# Antibody Fv variants against a RelE/ParE family toxin

The target is a type II toxin-antitoxin system RelE/ParE family toxin from Sphingomonadales.

Target sequence: MASVIWRQEALDELDAIIVYIKGFDPSAAVKTGGRLIALGQSLVDFPRRGRPMGDGLRELTSVPPYIIRYHVVDEAVHILSVRHGARLLD

Starting heavy chain (HC) and light chain (LC), each numbered sequentially: VH: QVQLVQSGAEVKKPGASVKVSCKASGYTFTSDYINWMRQAPGQGLEWMGWINPERGRTKYADKFQGRVTFTLDTSISTAYMELSRLRSDDTAVYYCARNNYKINNALDYWGQGTLVTVSS VL: DVVMTQSPLSLPVTLGQPASISCRSSQSLKLPLFEGYLHWYLQKPGQSPQLLIYKVSNRFSGVPDRFSGSGSGTDFTLKISRVEAEDVGVYYCMQRGYSPMTFGQGTKLEIK

Predicted complex (target, then binder):
Amino acid sequence: MASVIWRQEALDELDAIIVYIKGFDPSAAVKTGGRLIALGQSLVDFPRRGRPMGDGLRELTSVPPYIIRYHVVDEAVHILSVRHGARLLD
Amino acid sequence: QVQLVQSGAEVKKPGASVKVSCKASGYTFTSDYINWMRQAPGQGLEWMGWINPERGRTKYADKFQGRVTFTLDTSISTAYMELSRLRSDDTAVYYCARNNYKINNALDYWGQGTLVTVSS
Amino acid sequence: DVVMTQSPLSLPVTLGQPASISCRSSQSLKLPLFEGYLHWYLQKPGQSPQLLIYKVSNRFSGVPDRFSGSGSGTDFTLKISRVEAEDVGVYYCMQRGYSPMTFGQGTKLEIK
Repeated sequence: MASVIWRQEALDELDAIIVYIKGFDPSAAVKTGGRLIALGQSLVDFPRRGRPMGDGLRELTSVPPYIIRYHVVDEAVHILSVRHGARLLD
Repeated sequence: QVQLVQSGAEVKKPGASVKVSCKASGYTFTSDYINWMRQAPGQGLEWMGWINPERGRTKYADKFQGRVTFTLDTSISTAYMELSRLRSDDTAVYYCARNNYKINNALDYWGQGTLVTVSS
Repeated sequence: DVVMTQSPLSLPVTLGQPASISCRSSQSLKLPLFEGYLHWYLQKPGQSPQLLIYKVSNRFSGVPDRFSGSGSGTDFTLKISRVEAEDVGVYYCMQRGYSPMTFGQGTKLEIK
């Protein structure tokens, strides 16, 4: 089983998403936040399940419109970003 | 090994700005975020935000949003924190610290601190 | 924001005796994302803070084995099995599972 490490930027991006949704619908914010956390944590069991993106990067897309990008180093999953699909240019 | 060296103490008047530098050595500067904290005299620690040295992305604590700016000069492995429109309650020791992602974002190495005194 | 509450705030201890510092969070850190995002720091007099314990219970490099951490959920504890003179300072817990990261208010350990 792999460890899952959320990089600081990814944690703050997750919080920003939750805060943004909360401004419109607090219950949806909780639901979406929970789904994103569960999606990232699912990599404990299957660290390479995400779609390969080259240069060792992978992504998880099953909570649209949000995309989790990560890589695997030394049996650890590093979650690098959580962003809206339209904002992947960064 | 890993070392963060900050610029010297500053005395400022209300309404001025201050820019504190934090020079990193002993590691790959772009691999780990730099966090900024402050500590008012006799008080606890307060987080101000972080900068990602790889791409220059920033997050500011809500309290400082609009008054603080983090910048970089990667050619000399240096981060900067600029705080504007200073007031007397900004008097504090300001710290930079390295965010070590390998140990769940613990702040493993800290600068020596920079005292900023704001007085009229 | 998650509030981290430390107890006691002042801790006078006799040299060689044990010490225990409590840290309680206003929200559970037990959720999968937030497990292991609880850290402890020591600020010795006149110095910047230094990392002692990361991920609840792991000693940072160079930290003596008389320091130990434990806890889960909302309740965390730092213990010193035998206090030495070099242990004087202010101890902070810090969480960064929730944004923004927050520190406890500090526990000042002194030799009595």

All structures and binding outcomes here are computer predictions rather than measurements.

## 1. HC p.Arg57Ser

HC Arg57, in CDR-H2, forms salt bridges with target Glu9 and Asp90 but lies near the like-charged target Arg83. Against the target, p.Arg57Ser brings essentially no predicted change from the starting design.

Serine only grazes target Glu9. Losing attraction and repulsion together may roughly cancel out. Arginine stays.

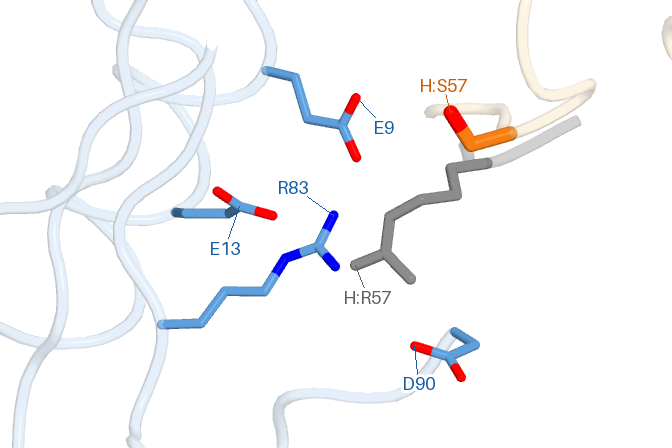
HC p.Arg57Ser, with the old side chain gray, the new one orange, and target Glu9, Glu13, Arg83 and Asp90 blue. Each close-up shows one of several predicted models, with close polar atoms joined by dashes; some don't hold up in repeat predictions, and the text doesn't count them.

## 2. LC p.Gly97Leu

LC Gly97, in CDR-L3, has no consistent contact with the target. The modelled effect of p.Gly97Leu is a probable improvement, and it is carried forward.

Leucine makes no lasting contact either, so direct contacts do not explain the gain. Elsewhere, the HC Ser31 backbone gains a hydrogen bond to target Arg7, LC Leu33 shifts from target Trp6 to Gln41, and LC Phe34 meets target Trp6. Replacing a flexible glycine may settle the surrounding loops.

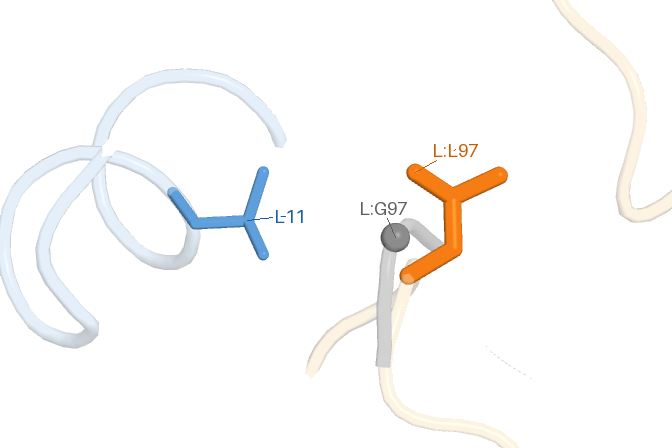
LC p.Gly97Leu beside target Leu11.

## 3. LC p.Phe34Leu

LC Phe34, in CDR-L1, rests against target Trp6, Leu11, Leu14 and Ile37. The p.Phe34Leu mutation is expected to strengthen the complex greatly, and it is kept.

Leucine touches only target Trp6 and Ile37, while LC Leu31 replaces LC Leu33 against Ile37. The smaller side chain probably fits this hydrophobic patch more comfortably, despite covering less of it.

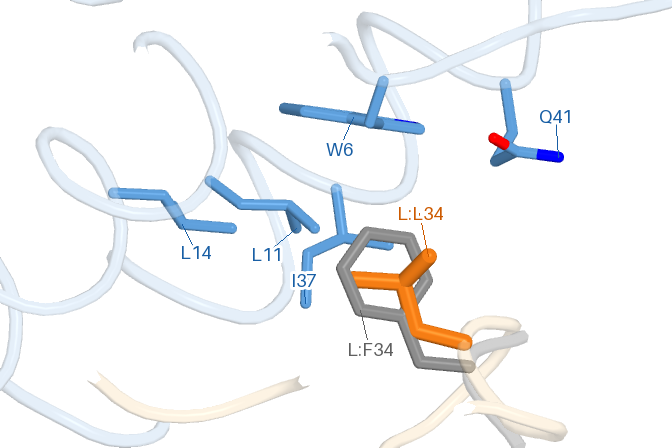
LC p.Phe34Leu among target Trp6, Leu11, Leu14, Ile37 and Gln41.

## 4. HC p.Asn105Ser

HC Asn105, in CDR-H3, hydrogen-bonds to the backbone of target Trp6 and lies against target Gln8. Set against the best design so far, the p.Asn105Ser variant is a weaker predicted binder and is dropped.

Serine hydrogen-bonds to Gln8, but the Trp6 bond disappears, as does the bond from HC Ser31 to target Arg7. Serine is probably too short to reach the target backbone.

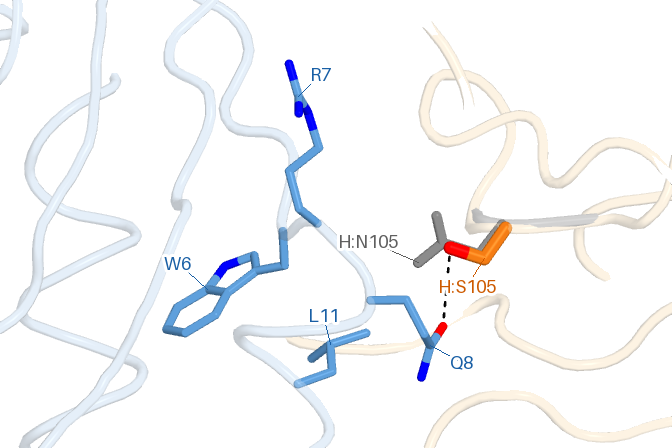
HC p.Asn105Ser with target Trp6, Arg7, Gln8 and Leu11.

## 5. LC p.Leu33Asp

LC Leu33, in CDR-L1, contacts target Ala38 and Gln41. The p.Leu33Asp variant's computed affinity decreases, so leucine stays.

Aspartate keeps Gln41 but loses Ala38. A short, charged side chain likely pays to shed water beside this largely nonpolar stretch of helix.

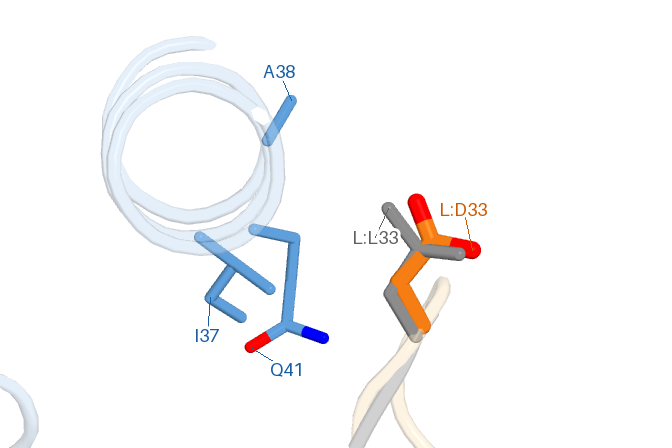
LC p.Leu33Asp near target Ile37, Ala38 and Gln41.

## 6. LC p.Leu34Ile

LC Leu34 sits against target Trp6 and Ile37. The prediction for p.Leu34Ile is a large regression from the best design so far, and leucine is retained.

Isoleucine holds Ile37 but loses Trp6, and HC Ser31 loses its bond to target Arg7. These side chains are isomers, so shape is the likely cause: branching next to the backbone may keep isoleucine from the tryptophan.

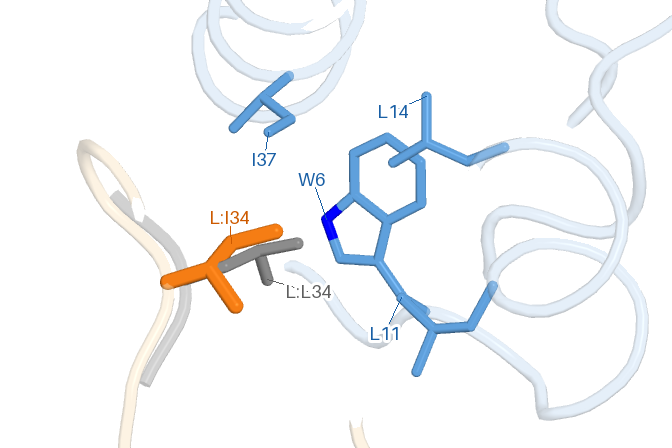
LC p.Leu34Ile with target Trp6, Leu11, Leu14 and Ile37.

## 7. HC p.Tyr101His

HC Tyr101, in CDR-H3, touches target Ile5, Arg7 and His78. Modelled on the target, p.Tyr101His is a probable improvement and joins the best design so far.

Histidine keeps these contacts and adds a hydrogen bond to His78, although the bond from HC Ser31 to target Arg7 is lost. The smaller ring may place its polar atoms more favorably.

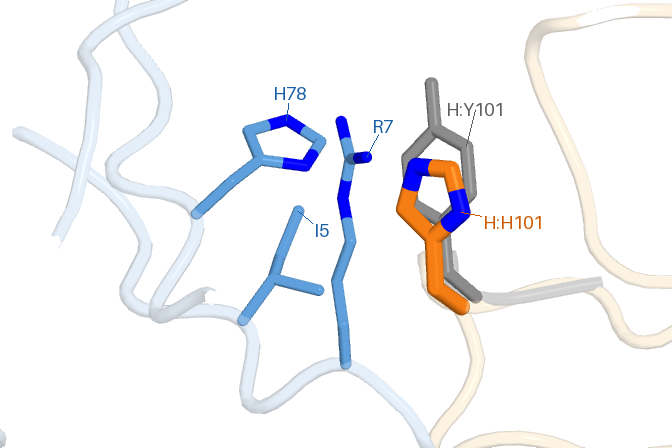
HC p.Tyr101His beside target Ile5, Arg7 and His78.

## 8. HC p.Tyr33Lys

HC Tyr33, in CDR-H1, lies across target Gln8 and Glu9. The p.Tyr33Lys mutation is expected to weaken the complex severely and is discarded.

The variant cannot be placed reliably on the target, so its contacts are unknown. Lysine could complement the charge of Glu9, but the broad aromatic surface probably matters more.

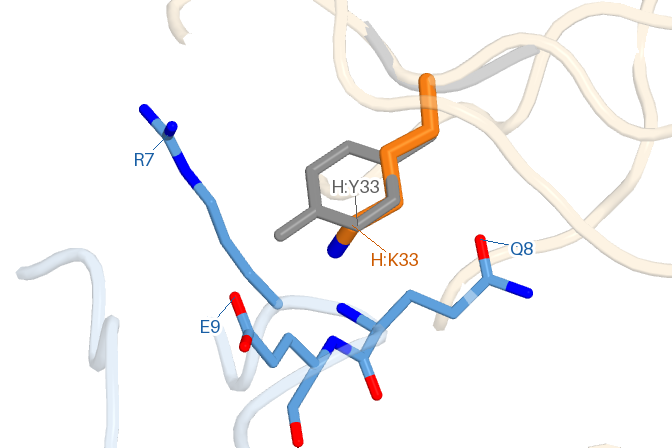
HC p.Tyr33Lys overlaid on the earlier design's pose, with target Arg7, Gln8 and Glu9.

## 9. HC p.Asn99Arg

HC Asn99, in CDR-H3, contacts target Gln8. Compared with the best design so far, the p.Asn99Arg variant is predicted to be a far weaker binder. Asparagine stays.

No trustworthy bound arrangement emerges to explain the loss. A long, charged arginine plausibly overfills the space around Gln8.

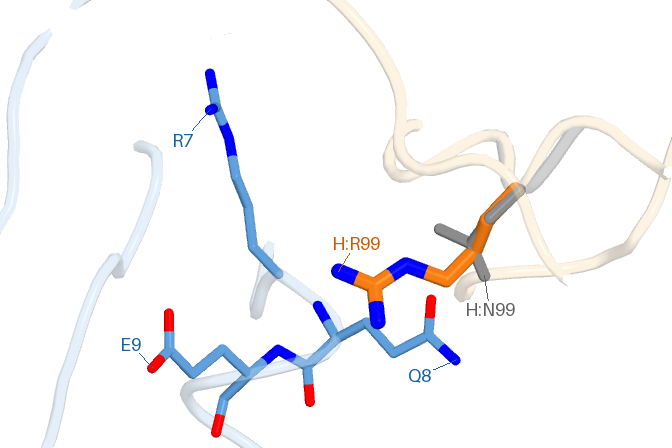
HC p.Asn99Arg superimposed on the earlier design's pose, with target Arg7, Gln8 and Glu9.

## 10. LC p.Tyr37Leu

LC Tyr37, in CDR-L1, leans on target Leu11. The computed effect of p.Tyr37Leu is a probable impairment, and it is not kept.

Leucine still reaches Leu11, but LC Leu34 loses target Trp6 and LC Arg96 loses its hydrogen bond to target Gln8. The shorter, branched side chain may support its neighbors less well.

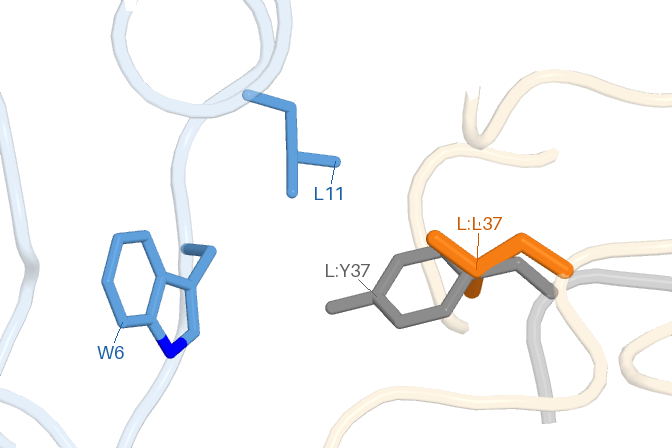
LC p.Tyr37Leu with target Trp6 and Leu11.

## 11. LC p.Tyr37Met

The same LC Tyr37, against target Leu11, now becomes methionine. The p.Tyr37Met variant's predicted affinity is roughly maintained, and tyrosine stays.

Methionine touches Leu11 without the neighboring losses seen with leucine. An aromatic ring thus seems dispensable, provided the replacement has enough reach and flexibility.

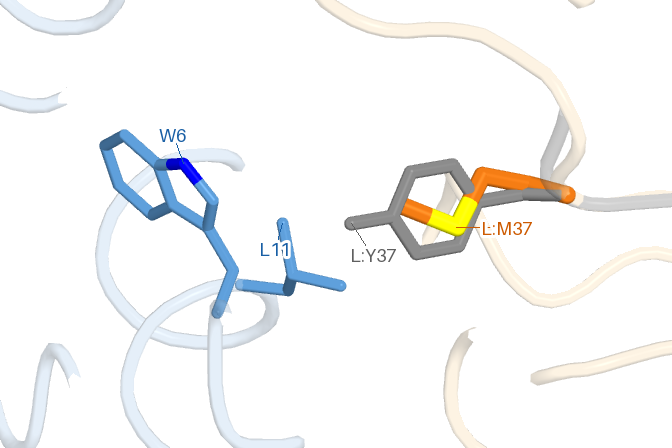
LC p.Tyr37Met with target Trp6 and Leu11.

## 12. LC p.Met101His

LC Met101, in CDR-L3, only brushes target Gln8. The prediction for p.Met101His is an improvement on the best design so far, and it is carried forward.

Histidine hydrogen-bonds to target Gln8 and Asp12, probably satisfying polar groups that methionine could not. HC Tyr33 and Asn52 gain hydrogen bonds to target Glu9, the former to its backbone, and HC Arg57 gains a salt bridge to target Glu13. Packing is lost between HC Lys59 and target Asp12, and between LC Arg96 and target Gln8.

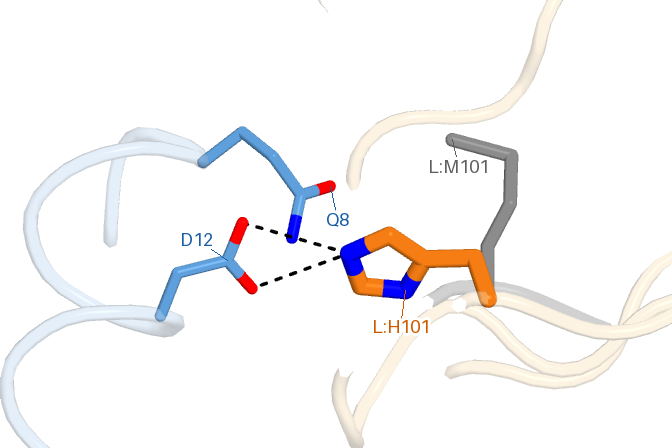
LC p.Met101His beside target Gln8 and Asp12.

## 13. LC p.Leu34Phe

LC Leu34, touching target Trp6 and Ile37, returns to phenylalanine. The p.Leu34Phe mutation is expected to weaken the complex and is dropped.

The ring again spans target Trp6, Leu11, Leu14 and Ile37. As in trial 3, broader contact brings no advantage, perhaps because the extra bulk crowds the patch.

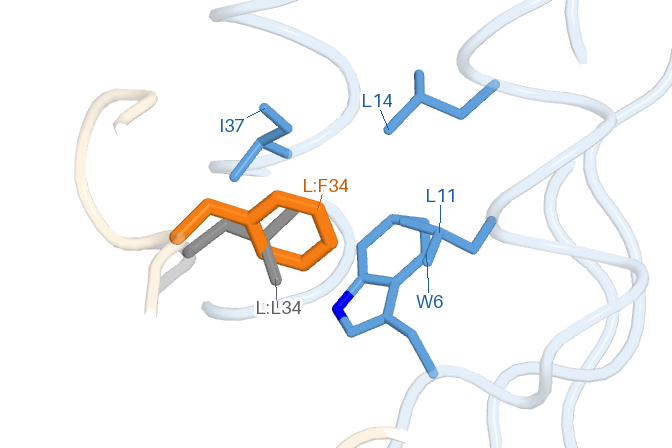
LC p.Leu34Phe among target Trp6, Leu11, Leu14 and Ile37.

## 14. LC p.Arg96Ser

LC Arg96, in CDR-L3, hydrogen-bonds to target Gln8. Set against the best design so far, the p.Arg96Ser variant is modelled as a much weaker binder. Arginine stays.

Serine loses that bond and merely skims target Leu11. The HC bonds to target Glu9 and Glu13 gained in trial 12 also vanish. New packing by HC Lys102, LC Tyr98 and LC His101, on target Ile5, Asp15 and Gln8 respectively, does not compensate. Arginine may help align both chains on the target helix.

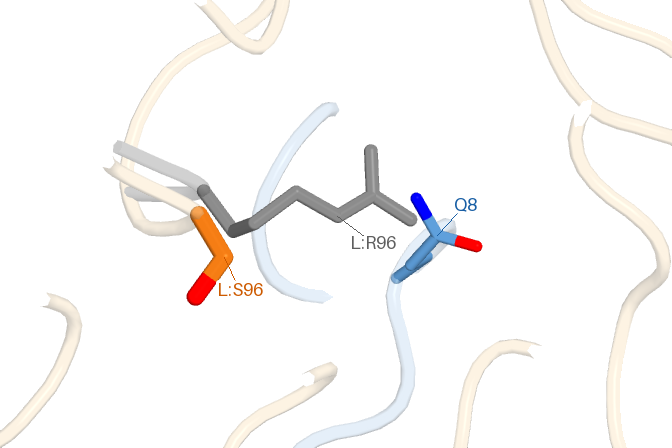
LC p.Arg96Ser near target Gln8.

## 15. LC p.Leu33Phe

LC Leu33 rests on target Ala38 and Gln41. The p.Leu33Phe variant's computed affinity is about the same, so leucine remains.

Phenylalanine keeps Gln41 and trades Ala38 for target Ile37, while LC Leu34 picks up target Leu11. Together with the aspartate result, this suggests that nonpolar character matters more here than exact shape.

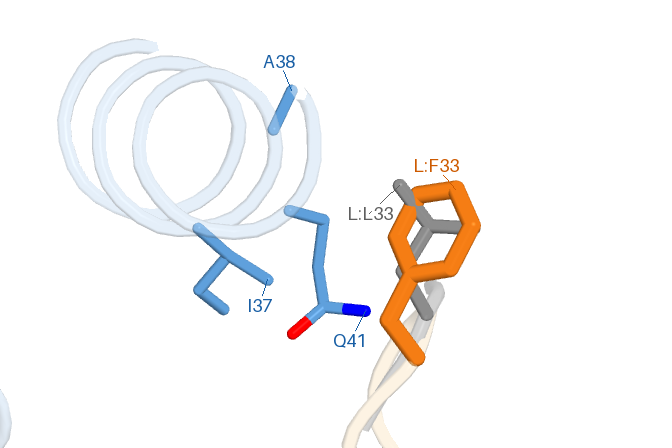
LC p.Leu33Phe near target Ile37, Ala38 and Gln41.

## The final design

The best design overall carries HC p.Tyr101His and LC p.Phe34Leu/p.Gly97Leu/p.Met101His. Its predicted binding is far better than that of the starting design, and its interface is modelled with confidence.

Final sequence: VH: QVQLVQSGAEVKKPGASVKVSCKASGYTFTSDYINWMRQAPGQGLEWMGWINPERGRTKYADKFQGRVTFTLDTSISTAYMELSRLRSDDTAVYYCARNNHKINNALDYWGQGTLVTVSS VL: DVVMTQSPLSLPVTLGQPASISCRSSQSLKLPLLEGYLHWYLQKPGQSPQLLIYKVSNRFSGVPDRFSGSGSGTDFTLKISRVEAEDVGVYYCMQRLYSPHTFGQGTKLEIK

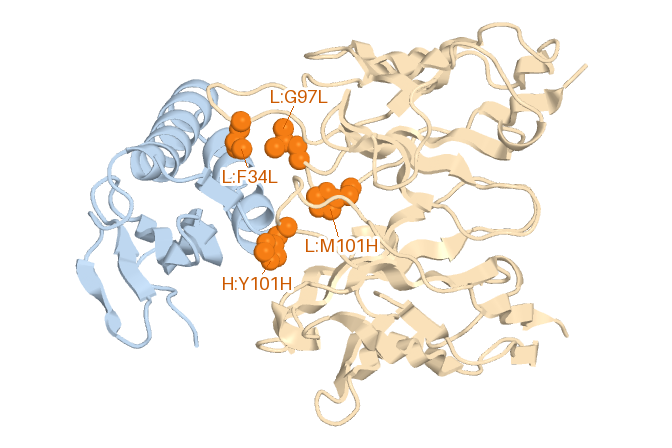
The whole final complex, with the target pale blue, the binder pale orange, and side chains that differ from the start as orange spheres.

## What this target wants from a binder

The predictions favor a polar network around target Gln8, Glu9 and Asp12. LC Arg96, LC His101 and HC Asn105 supply hydrogen bonds of suitable reach, while the aromatic HC Tyr33 and Trp50 cover the helix. Nearby, histidine is preferred to tyrosine at HC 101, although in the final model it retains only its contact with target Arg7.

The hydrophobic patch at target Trp6 and Ile37 favors leucine at LC 34. Leucine also beats glycine at LC 97, where it ends up against target Leu11. Other positions are more tolerant: LC 33 accepts leucine or phenylalanine, LC 37 tyrosine or methionine, and HC 57 arginine or serine.

The predictions disfavor lysine at HC 33, arginine at HC 99, aspartate at LC 33, and shortening HC Asn105 or LC Arg96 to serine. Hydrophobicity alone is not enough either, since isoleucine or phenylalanine at LC 34 and leucine at LC 37 all reduce predicted binding.